# Reshaping an antibody interface against THEM4

The target was acyl-coenzyme A thioesterase THEM4 from Bacillota, or possibly one domain of it: MTNDLEKEDANQWCFACGRLNPIGLKLQFTEENDTYIAKFTAGPEHQSYDGIVHGGIISTLLDEITTRYVYIKGVTVVTAKLEVRYRQPTPVGVELKVTGKITSQRGKMYELAGTVELPDGTVTAQAKTTAIVIDGGQS

The starting antibody comprised heavy-chain and light-chain variable domains: VH: QVQLVQSGAEVKKPGASVKVSCKASGYTFRFYNINWVRQAPGQGLEWMGEIYVYYGVTYYDEKFQGRVTMTRDTSISTAYMELSRLRSDDTAVYYCARLLVTSEPEGGYWGQGTTVTVSS VL: DIQMTQSPSFLSASVGDRVTITCRASQSVDDWLAWYQQKPEKAPKRLIYKASSLNSGVPSRFSGSGSGTEFTLTISSLQPEDFATYYCQQVEDDPYTFGQGTKLEIK

Predicted structure:
Amino acid sequence: MTNDLEKEDANQWCFACGRLNPIGLKLQFTEENDTYIAKFTAGPEHQSYDGIVHGGIISTLLDEITTRYVYIKGVTVVTAKLEVRYRQPTPVGVELKVTGKITSQRGKMYELAGTVELPDGTVTAQAKTTAIVIDGGQS
Amino acid sequence: QVQLVQSGAEVKKPGASVKVSCKASGYTFRFYNINWVRQAPGQGLEWMGEIYVYYGVTYYDEKFQGRVTMTRDTSISTAYMELSRLRSDDTAVYYCARLLVTSEPEGGYWGQGTTVTVSS
Amino acid sequence: DIQMTQSPSFLSASVGDRVTITCRASQSVDDWLAWYQQKPEKAPKRLIYKASSLNSGVPSRFSGSGSGTEFTLTISSLQPEDFATYYCQQVEDDPYTFGQGTKLEIK
Repeated sequence: MTNDLEKEDANQWCFACGRLNPIGLKLQFTEENDTYIAKFTAGPEHQSYDGIVHGGIISTLLDEITTRYVYIKGVTVVTAKLEVRYRQPTPVGVELKVTGKITSQRGKMYELAGTVELPDGTVTAQAKTTAIVIDGGQS
Repeated sequence: QVQLVQSGAEVKKPGASVKVSCKASGYTFRFYNINWVRQAPGQGLEWMGEIYVYYGVTYYDEKFQGRVTMTRDTSISTAYMELSRLRSDDTAVYYCARLLVTSEPEGGYWGQGTTVTVSS
Repeated sequence: DIQMTQSPSFLSASVGDRVTITCRASQSVDDWLAWYQQKPEKAPKRLIYKASSLNSGVPSRFSGSGSGTEFTLTISSLQPEDFATYYCQQVEDDPYTFGQGTKLEIK
């Protein structure tokens, strides 16, 4: 069962999670043990070098999985900093596990960590995200 | 059942080169980096470098730059480490490994090690 | 490069003892820290990954804790098969450096 809290929001054209974006990634999310999770299988349209997911697509996954996690808790944020470490190539055609978690909060700032994993748990990329609150009230 | 099986022990003279092989099985070889680690007798573990198997691109620890070459042959799922201009302090056990598995309980895959002895 | 400093370098203990080995990083490695056990003439065996997660088949008497720059491996009740050398390794940034090792011997 999906714990998707994104229903009826204004982000339906978001490149990462928007259901209406015809070229969007259409990510869907669950939460487990204070960790936000998406699964994603890239195709040829997402590649850079043959068979390898474009680094920009990887950074999109990491930005979304981290900042959206704050959003679903009722806090609207923008990404102030996204630092991505590309540890090894991410192949197309395999189901990736993209995870995000909140590592700290101080005032209007959230720090988050994200990873992209192959099915066997090998990390191909990770990120640290700094997100800044722009609207703290949602219910 | 990921396995990394290394070539047999080598005895070399100072100034020679050695090439250690690491044959992988039980996974899609080209998708995963291979790391090389050595251990001199009575000493700790020393990371030497890695190869991005898919691209053939390598990163070496500074102390091995100019002496080490890491390669692979994806057609036989085998990685190689060659160390040149050997000296007596290169006597060690050399391991290949996959190091970045963080959610698979079987992670931390290492070869059995290859003993290289450098003596006159 | 991130330097990993282990202490103690050598530890003598009895079966049944609780032992603690520490590892310090010269800069934050978050939780990208592994612990290995190595017996003579064998490849290292990973015990702990992500600072605190146990590898499959590792006895529950082993535990890891810490994040950032300070990490601890604990063996709650030492067994005869636990006498070995223990290493920490950070895998946050290359080179993926190891601690110097802790040799654990029976008293």

The site centered on target Arg85 through Pro91, flanked by the Tyr49–Ile52 loop and the Thr115–Lys128 segment. Residues are numbered sequentially along each chain, without an antibody numbering scheme. All structures and binding effects were computed, so they are plausible estimates rather than measurements. Each mutant was compared with its parent, the best design so far.

## 1. Heavy-chain Asn33 and Tyr55

The heavy chain received threonine in place of Asn33 and arginine in place of Tyr55. On the target, the asparagine had hydrogen-bonded to the Arg87 backbone and touched Gln88, while the tyrosine lay against Tyr49 and Pro89.

Our calculations indicated that the pair strongly disfavored complex formation. No reliable pose emerged, perhaps because both sets of contacts were disturbed.

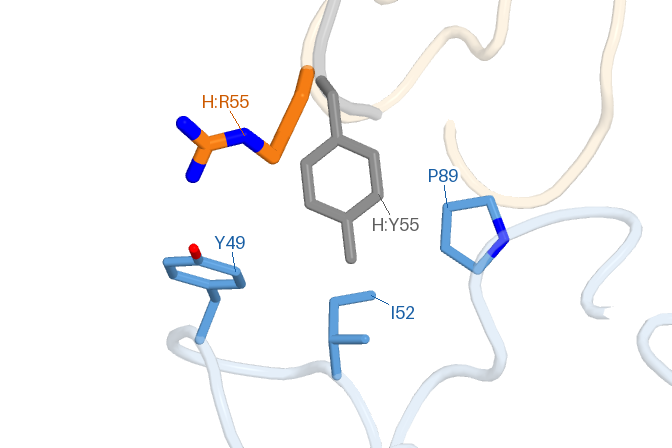
Arginine (orange) in place of heavy-chain Tyr55 (gray), overlaid on the parent's pose near target Tyr49, Ile52 and Pro89 (blue). In every panel, a dashed line is a polar contact in that particular model; the discussion ignores those that don't recur across predictions.

## 2. Heavy-chain Asn33 and Leu100, light-chain Asp94

This mutant had leucine in place of heavy-chain Asn33, glutamine in place of heavy-chain Leu100 and tryptophan in place of light-chain Asp94. The first two originals had contacted target Arg87, and the aspartate had formed a salt bridge with target Arg85.

The modelled interface was plausibly far less stable and could not be placed with confidence. Removing a hydrogen-bonding amide and a complementary charge may have contributed.

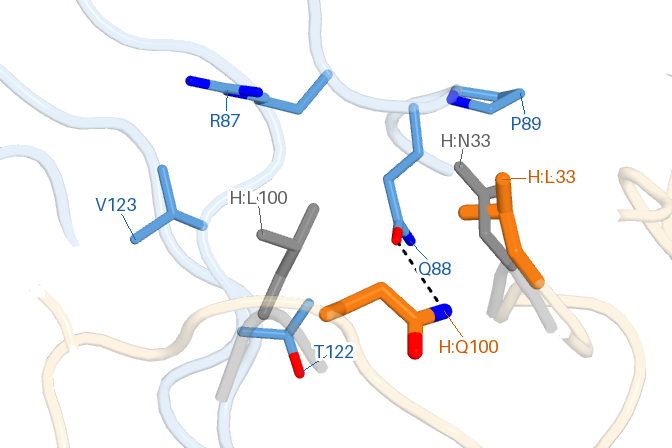
Glutamine and leucine in place of heavy-chain Leu100 and Asn33, near target Arg87, Gln88 and Val123.

## 3. Heavy-chain Tyr54, light-chain Asp31

Histidine went in place of heavy-chain Tyr54, which had bonded to the target's Asp50 backbone and touched its Ile52 and Pro89. Asparagine went in place of light-chain Asp31, a salt-bridge partner of target Lys101.

Per the model, binding moved sharply downward. The geometry was uncertain, leaving the smaller ring and the lost charge as possible causes.

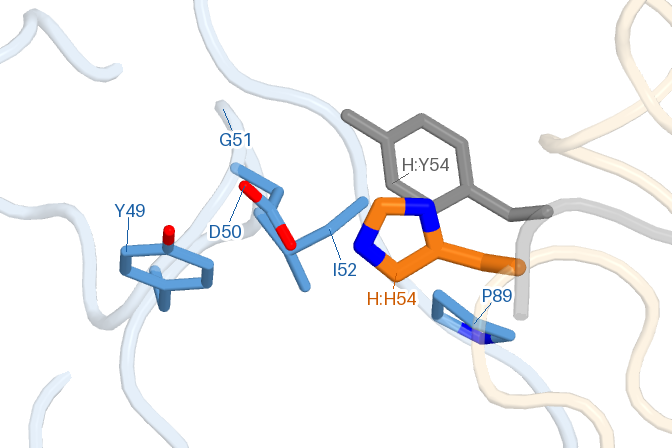
Histidine in place of heavy-chain Tyr54, near target Asp50, Ile52 and Pro89.

## 4. Heavy-chain Phe31 and Glu104

The heavy chain took tyrosine in place of Phe31 and serine in place of Glu104. The phenylalanine had rested on target Pro91, its backbone bonding to target Gln88, while the glutamate had grazed target Asp120.

Our calculations indicated that these mutations favored complex formation, and the mutant became the parent. Tyrosine kept both contacts, and serine brushed target Asp120 and Gly121. Hydrogen bonds to that glycine shifted from heavy-chain Thr102 to Ser103. Relieving repulsion between two acids may have helped, though neither mutation was tested alone.

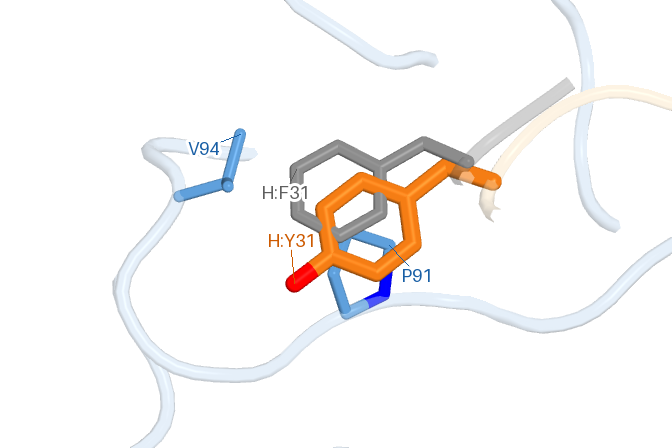
Tyrosine in place of heavy-chain Phe31, near target Pro91 and Val94.

## 5. Heavy-chain Asn33 and Leu100, light-chain Glu92

Arginine stood in place of heavy-chain Asn33, and tyrosines in place of heavy-chain Leu100 and light-chain Glu92. All three originals had contacted target Arg87. The leucine backbone had also bonded to target Val123, and the glutamate backbone to target Arg85.

The predicted interface was much less stable, with no dependable arrangement. Extra bulk and positive charge may have been unwelcome beside the target's arginines.

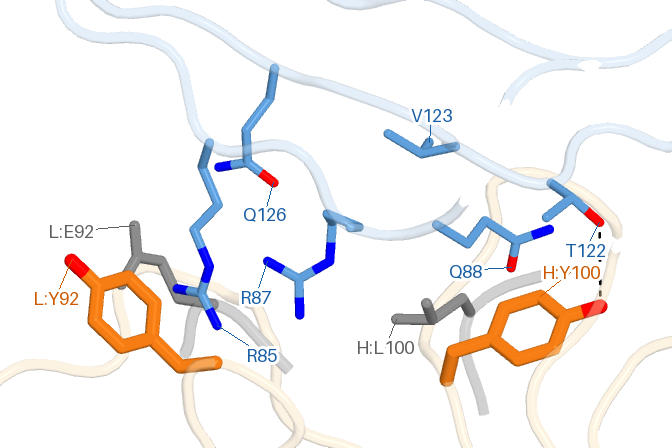
Tyrosines in place of light-chain Glu92 and heavy-chain Leu100, near target Arg85, Arg87 and Val123.

## 6. Heavy-chain Tyr31, Arg98 and Val101

The heavy chain carried asparagine in place of Tyr31, histidine in place of Arg98 and methionine in place of Val101. On the target, the tyrosine had contacted Gln88 and Pro91, the arginine had paired with Asp120 and bonded to Thr122, and the valine had skimmed Asp120 through Thr122.

Modelled binding fell steeply, and no trustworthy pose was found. Losing a ring and a salt bridge together was a plausible cause.

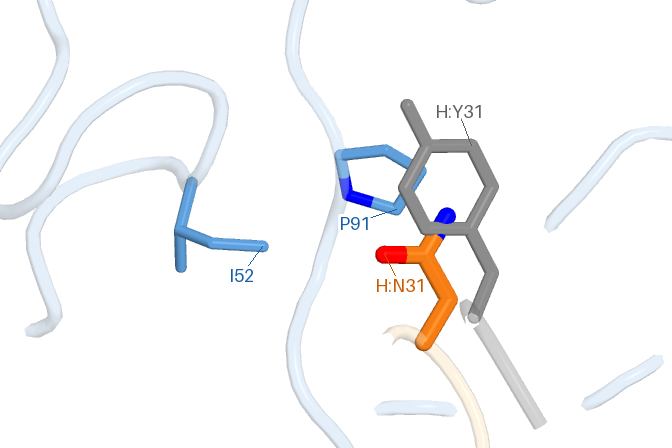
Asparagine in place of heavy-chain Tyr31, near target Ile52 and Pro91.

## 7. Light-chain Asp31 and Asp93

The light chain received glutamate in place of Asp31, which had grazed target Lys101, and tyrosine in place of Asp93, which had formed a salt bridge with target Arg85.

By our calculations, the pair disfavored complex formation. Glutamate found no lasting partner, tyrosine only brushed target Arg85 and Lys128, and heavy-chain hydrogen bonds to target Gly121, Thr122 and Val123 were lost. The missing salt bridge probably mattered.

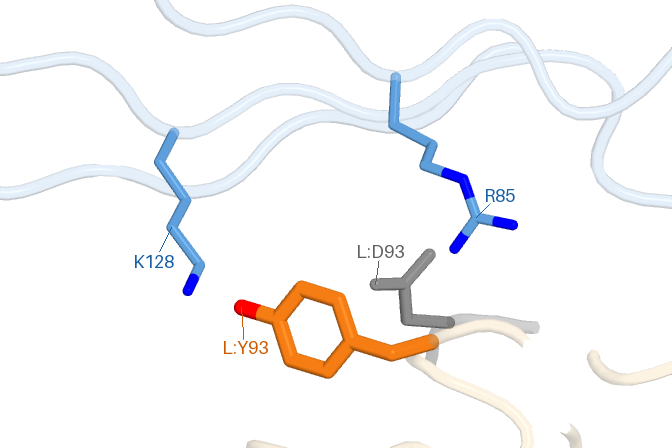
Tyrosine in place of light-chain Asp93, near target Arg85 and Lys128.

## 8. Heavy-chain Tyr31 and Tyr32, light-chain Tyr96

Phenylalanine returned in place of heavy-chain Tyr31, beside target Gln88 and Pro91. Glycine went in place of heavy-chain Tyr32, which had covered target Leu118, Asp120 and Thr122, and asparagine in place of light-chain Tyr96, which had bonded to target Arg87.

The computed interface was plausibly far less stable, and its geometry was unresolved. Phenylalanine had been accommodated earlier, so suspicion fell on the two deleted rings.

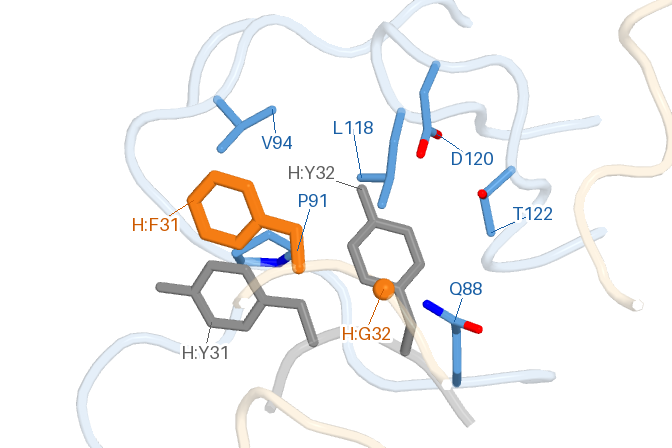
Phenylalanine and glycine in place of heavy-chain Tyr31 and Tyr32, near target Pro91, Leu118 and Asp120.

## 9. Heavy-chain Tyr52

The sole mutation was tryptophan in place of heavy-chain Tyr52, which had lain against target Arg87 and Gln88.

Per the model, binding moved upward, making this the new parent. Tryptophan spanned target Tyr86 through Pro89. Its broader ring apparently outweighed hydrogen bonds lost elsewhere, to target Gly121 and Thr122.

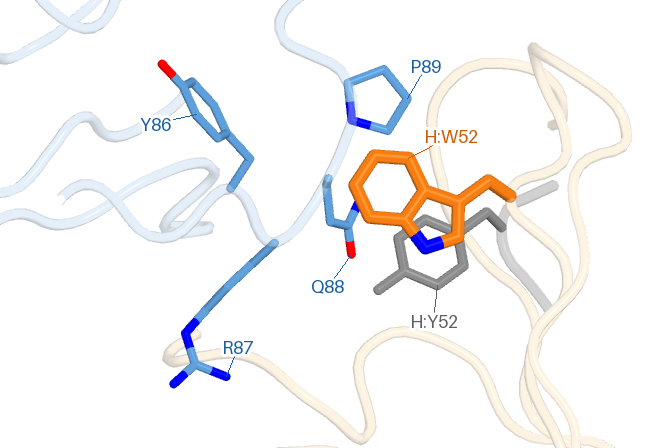
Tryptophan in place of heavy-chain Tyr52, near target Tyr86 through Pro89.

## 10. Heavy-chain Trp52 and Tyr55, light-chain Trp32

Glutamine went in place of heavy-chain Trp52, which had covered target Tyr86 through Pro89, and leucine in place of heavy-chain Tyr55, which had met target Tyr49 and Pro89. Aspartate stood in place of light-chain Trp32, a neighbor of target Val123 and Gln126.

Our calculations indicated that the combination was roughly neutral toward complex formation, so the parent stayed. Glutamine touched target Pro89, and leucine target Ile52 and Pro89. Aspartate gained a salt bridge to target Arg87 and a hydrogen bond to target Gln126, possibly offsetting the lost aromatic surface.

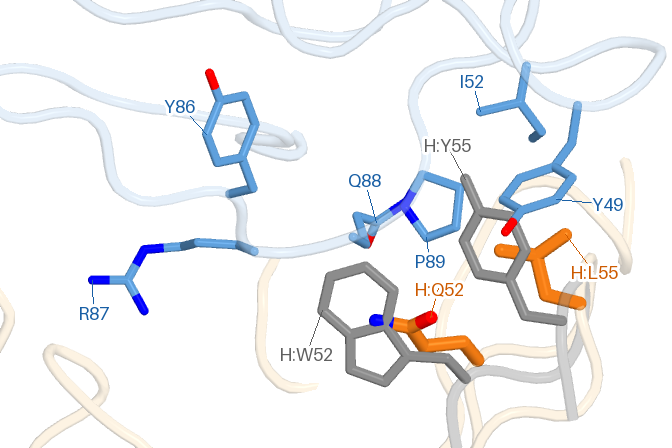
Glutamine and leucine in place of heavy-chain Trp52 and Tyr55, near target Tyr49, Ile52 and Pro89.

## 11. Heavy-chain Arg30, Leu100 and Val101

The heavy chain took threonine in place of Arg30, phenylalanine in place of Leu100 and methionine in place of Val101. In this parent, the first two lacked steady contacts and the valine grazed target Arg87.

The modelled interface was plausibly less stable. Threonine stayed unengaged, while phenylalanine and methionine just reached target Thr122 and Val123, respectively. These contacts did not explain the decline.

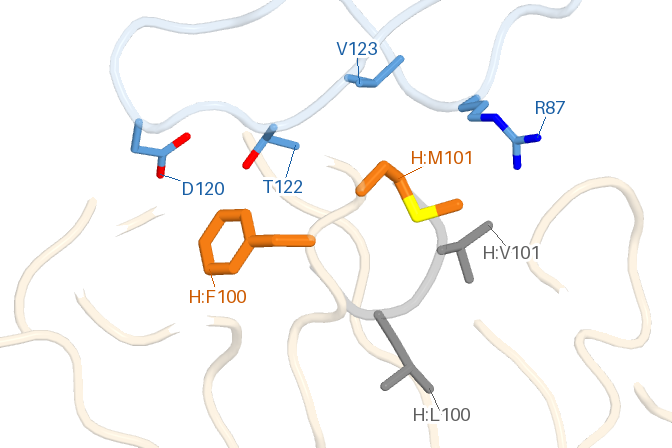
Phenylalanine and methionine in place of heavy-chain Leu100 and Val101, near target Thr122 and Val123, with the parent overlaid on the new pose.

## 12. Heavy-chain Trp52, light-chain Trp32

This mutant had histidine in place of heavy-chain Trp52 and asparagine in place of light-chain Trp32. The former tryptophan had covered target Tyr86 through Pro89, the latter target Val123 and Gln126.

Predicted binding moved far downward, leaving no credible pose. Mutant 10 had also lacked both tryptophans, but its aspartate offered a possibly compensating charge that asparagine could not.

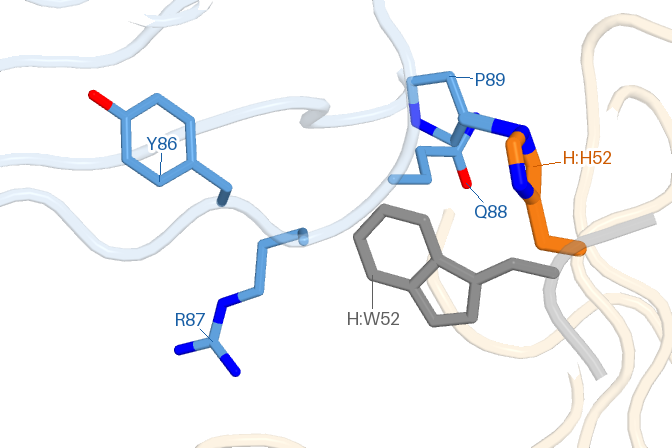
Histidine in place of heavy-chain Trp52, near target Tyr86 through Pro89.

## 13. Heavy-chain Arg30 and Val101

Threonine in place of heavy-chain Arg30 and methionine in place of heavy-chain Val101 recurred, now with Leu100 intact. The arginine had no regular partner, and the valine had skimmed target Arg87.

Our calculations indicated that the pair disfavored complex formation, so mutant 11's phenylalanine was not needed for a decline. Methionine met target Asp120, heavy-chain Tyr31 reached target Val94, and heavy-chain Trp52 left target Tyr86. The longer methionine may have shifted the fit.

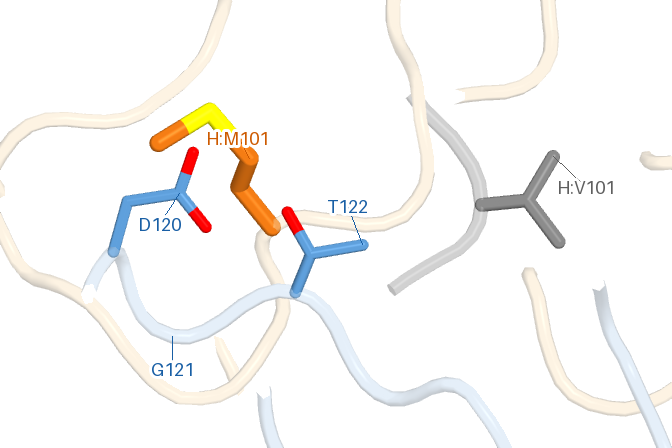
Methionine in place of heavy-chain Val101, near target Asp120 through Thr122, with the parent overlaid on the new pose.

## 14. Heavy-chain Thr58, Leu99 and Ser103

The heavy chain received alanines in place of Thr58 and Leu99, neither in steady contact, and threonine in place of Ser103, which had brushed target Gly121 and Val123.

The computed interface was plausibly more stable, and all three mutations were kept. The new threonine touched target Glu117 and hydrogen-bonded to it and to the target's Gly121 backbone. In the same chain, Ala58 stayed unengaged, Ala99 grazed target Gln88 and Thr122, and Val101 settled against target Val123. The loop may have seated better, though no single mutation could be credited.

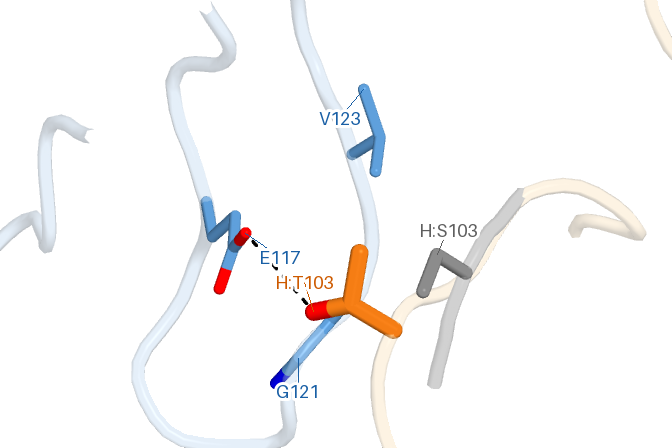
Threonine in place of heavy-chain Ser103, near target Glu117, Gly121 and Val123, with the parent overlaid on the new pose.

## 15. Heavy-chain Val101

Asparagine went in place of heavy-chain Val101, which had nestled against target Arg87 and Val123 and shared a backbone hydrogen bond with the latter.

Per the model, binding dropped sharply. Asparagine bonded to the target's Arg87 backbone but lost valine's contacts. Heavy-chain Thr103 also lost a bond to target Gly121, while light-chain Trp32 and Tyr96 released target Thr115 and Arg87, respectively. Together with the methionine mutants, this suggested a preference for a compact, nonpolar side chain.

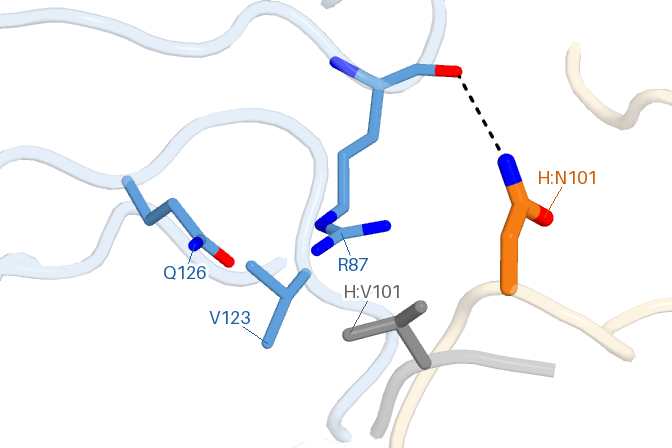
Asparagine in place of heavy-chain Val101, near target Arg87, Val123 and Gln126.

## What the predictions favored

Mutant 14 was the best design overall: VH: QVQLVQSGAEVKKPGASVKVSCKASGYTFRYYNINWVRQAPGQGLEWMGEIWVYYGVAYYDEKFQGRVTMTRDTSISTAYMELSRLRSDDTAVYYCARALVTTSPEGGYWGQGTTVTVSS VL: DIQMTQSPSFLSASVGDRVTITCRASQSVDDWLAWYQQKPEKAPKRLIYKASSLNSGVPSRFSGSGSGTEFTLTISSLQPEDFATYYCQQVEDDPYTFGQGTKLEIK

It carried heavy-chain Tyr31, Trp52, Ala58, Ala99, Thr103 and Ser104, with the light chain unchanged. Its predicted binding was far better than the starting antibody's, with moderate confidence in the interface.

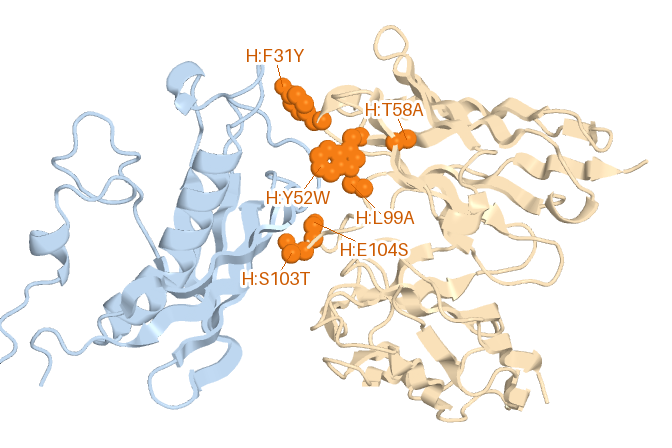
The final complex, with the target pale blue, the antibody pale orange and the mutated side chains as orange spheres.

The predictions favored aromatic cover over target Tyr86 through Pro91 and the Tyr49–Ile52 loop, supplied by heavy-chain Tyr31, Trp52, Tyr54 and Tyr55. Only Trp52 showed a benefit in isolation. Target Arg87 drew hydrogen bonds from heavy-chain Asn33 and light-chain Tyr96. Charges were matched: light-chain Asp93 and Asp94 with target Arg85, light-chain Asp30 with target Lys128, and heavy-chain Arg98 with target Asp120. Along target Glu117 through Val123, the favored heavy chain offered an aromatic Tyr32, a compact, nonpolar Val101 and small hydroxyl-bearing residues at 102 through 104.

The predictions argued most directly against asparagine at heavy-chain 101. From combined mutations only, they also discouraged methionine there, replacing heavy-chain Asn33, removing the salt bridges to target Arg85 or Asp120, and shrinking interface rings without a compensating contact.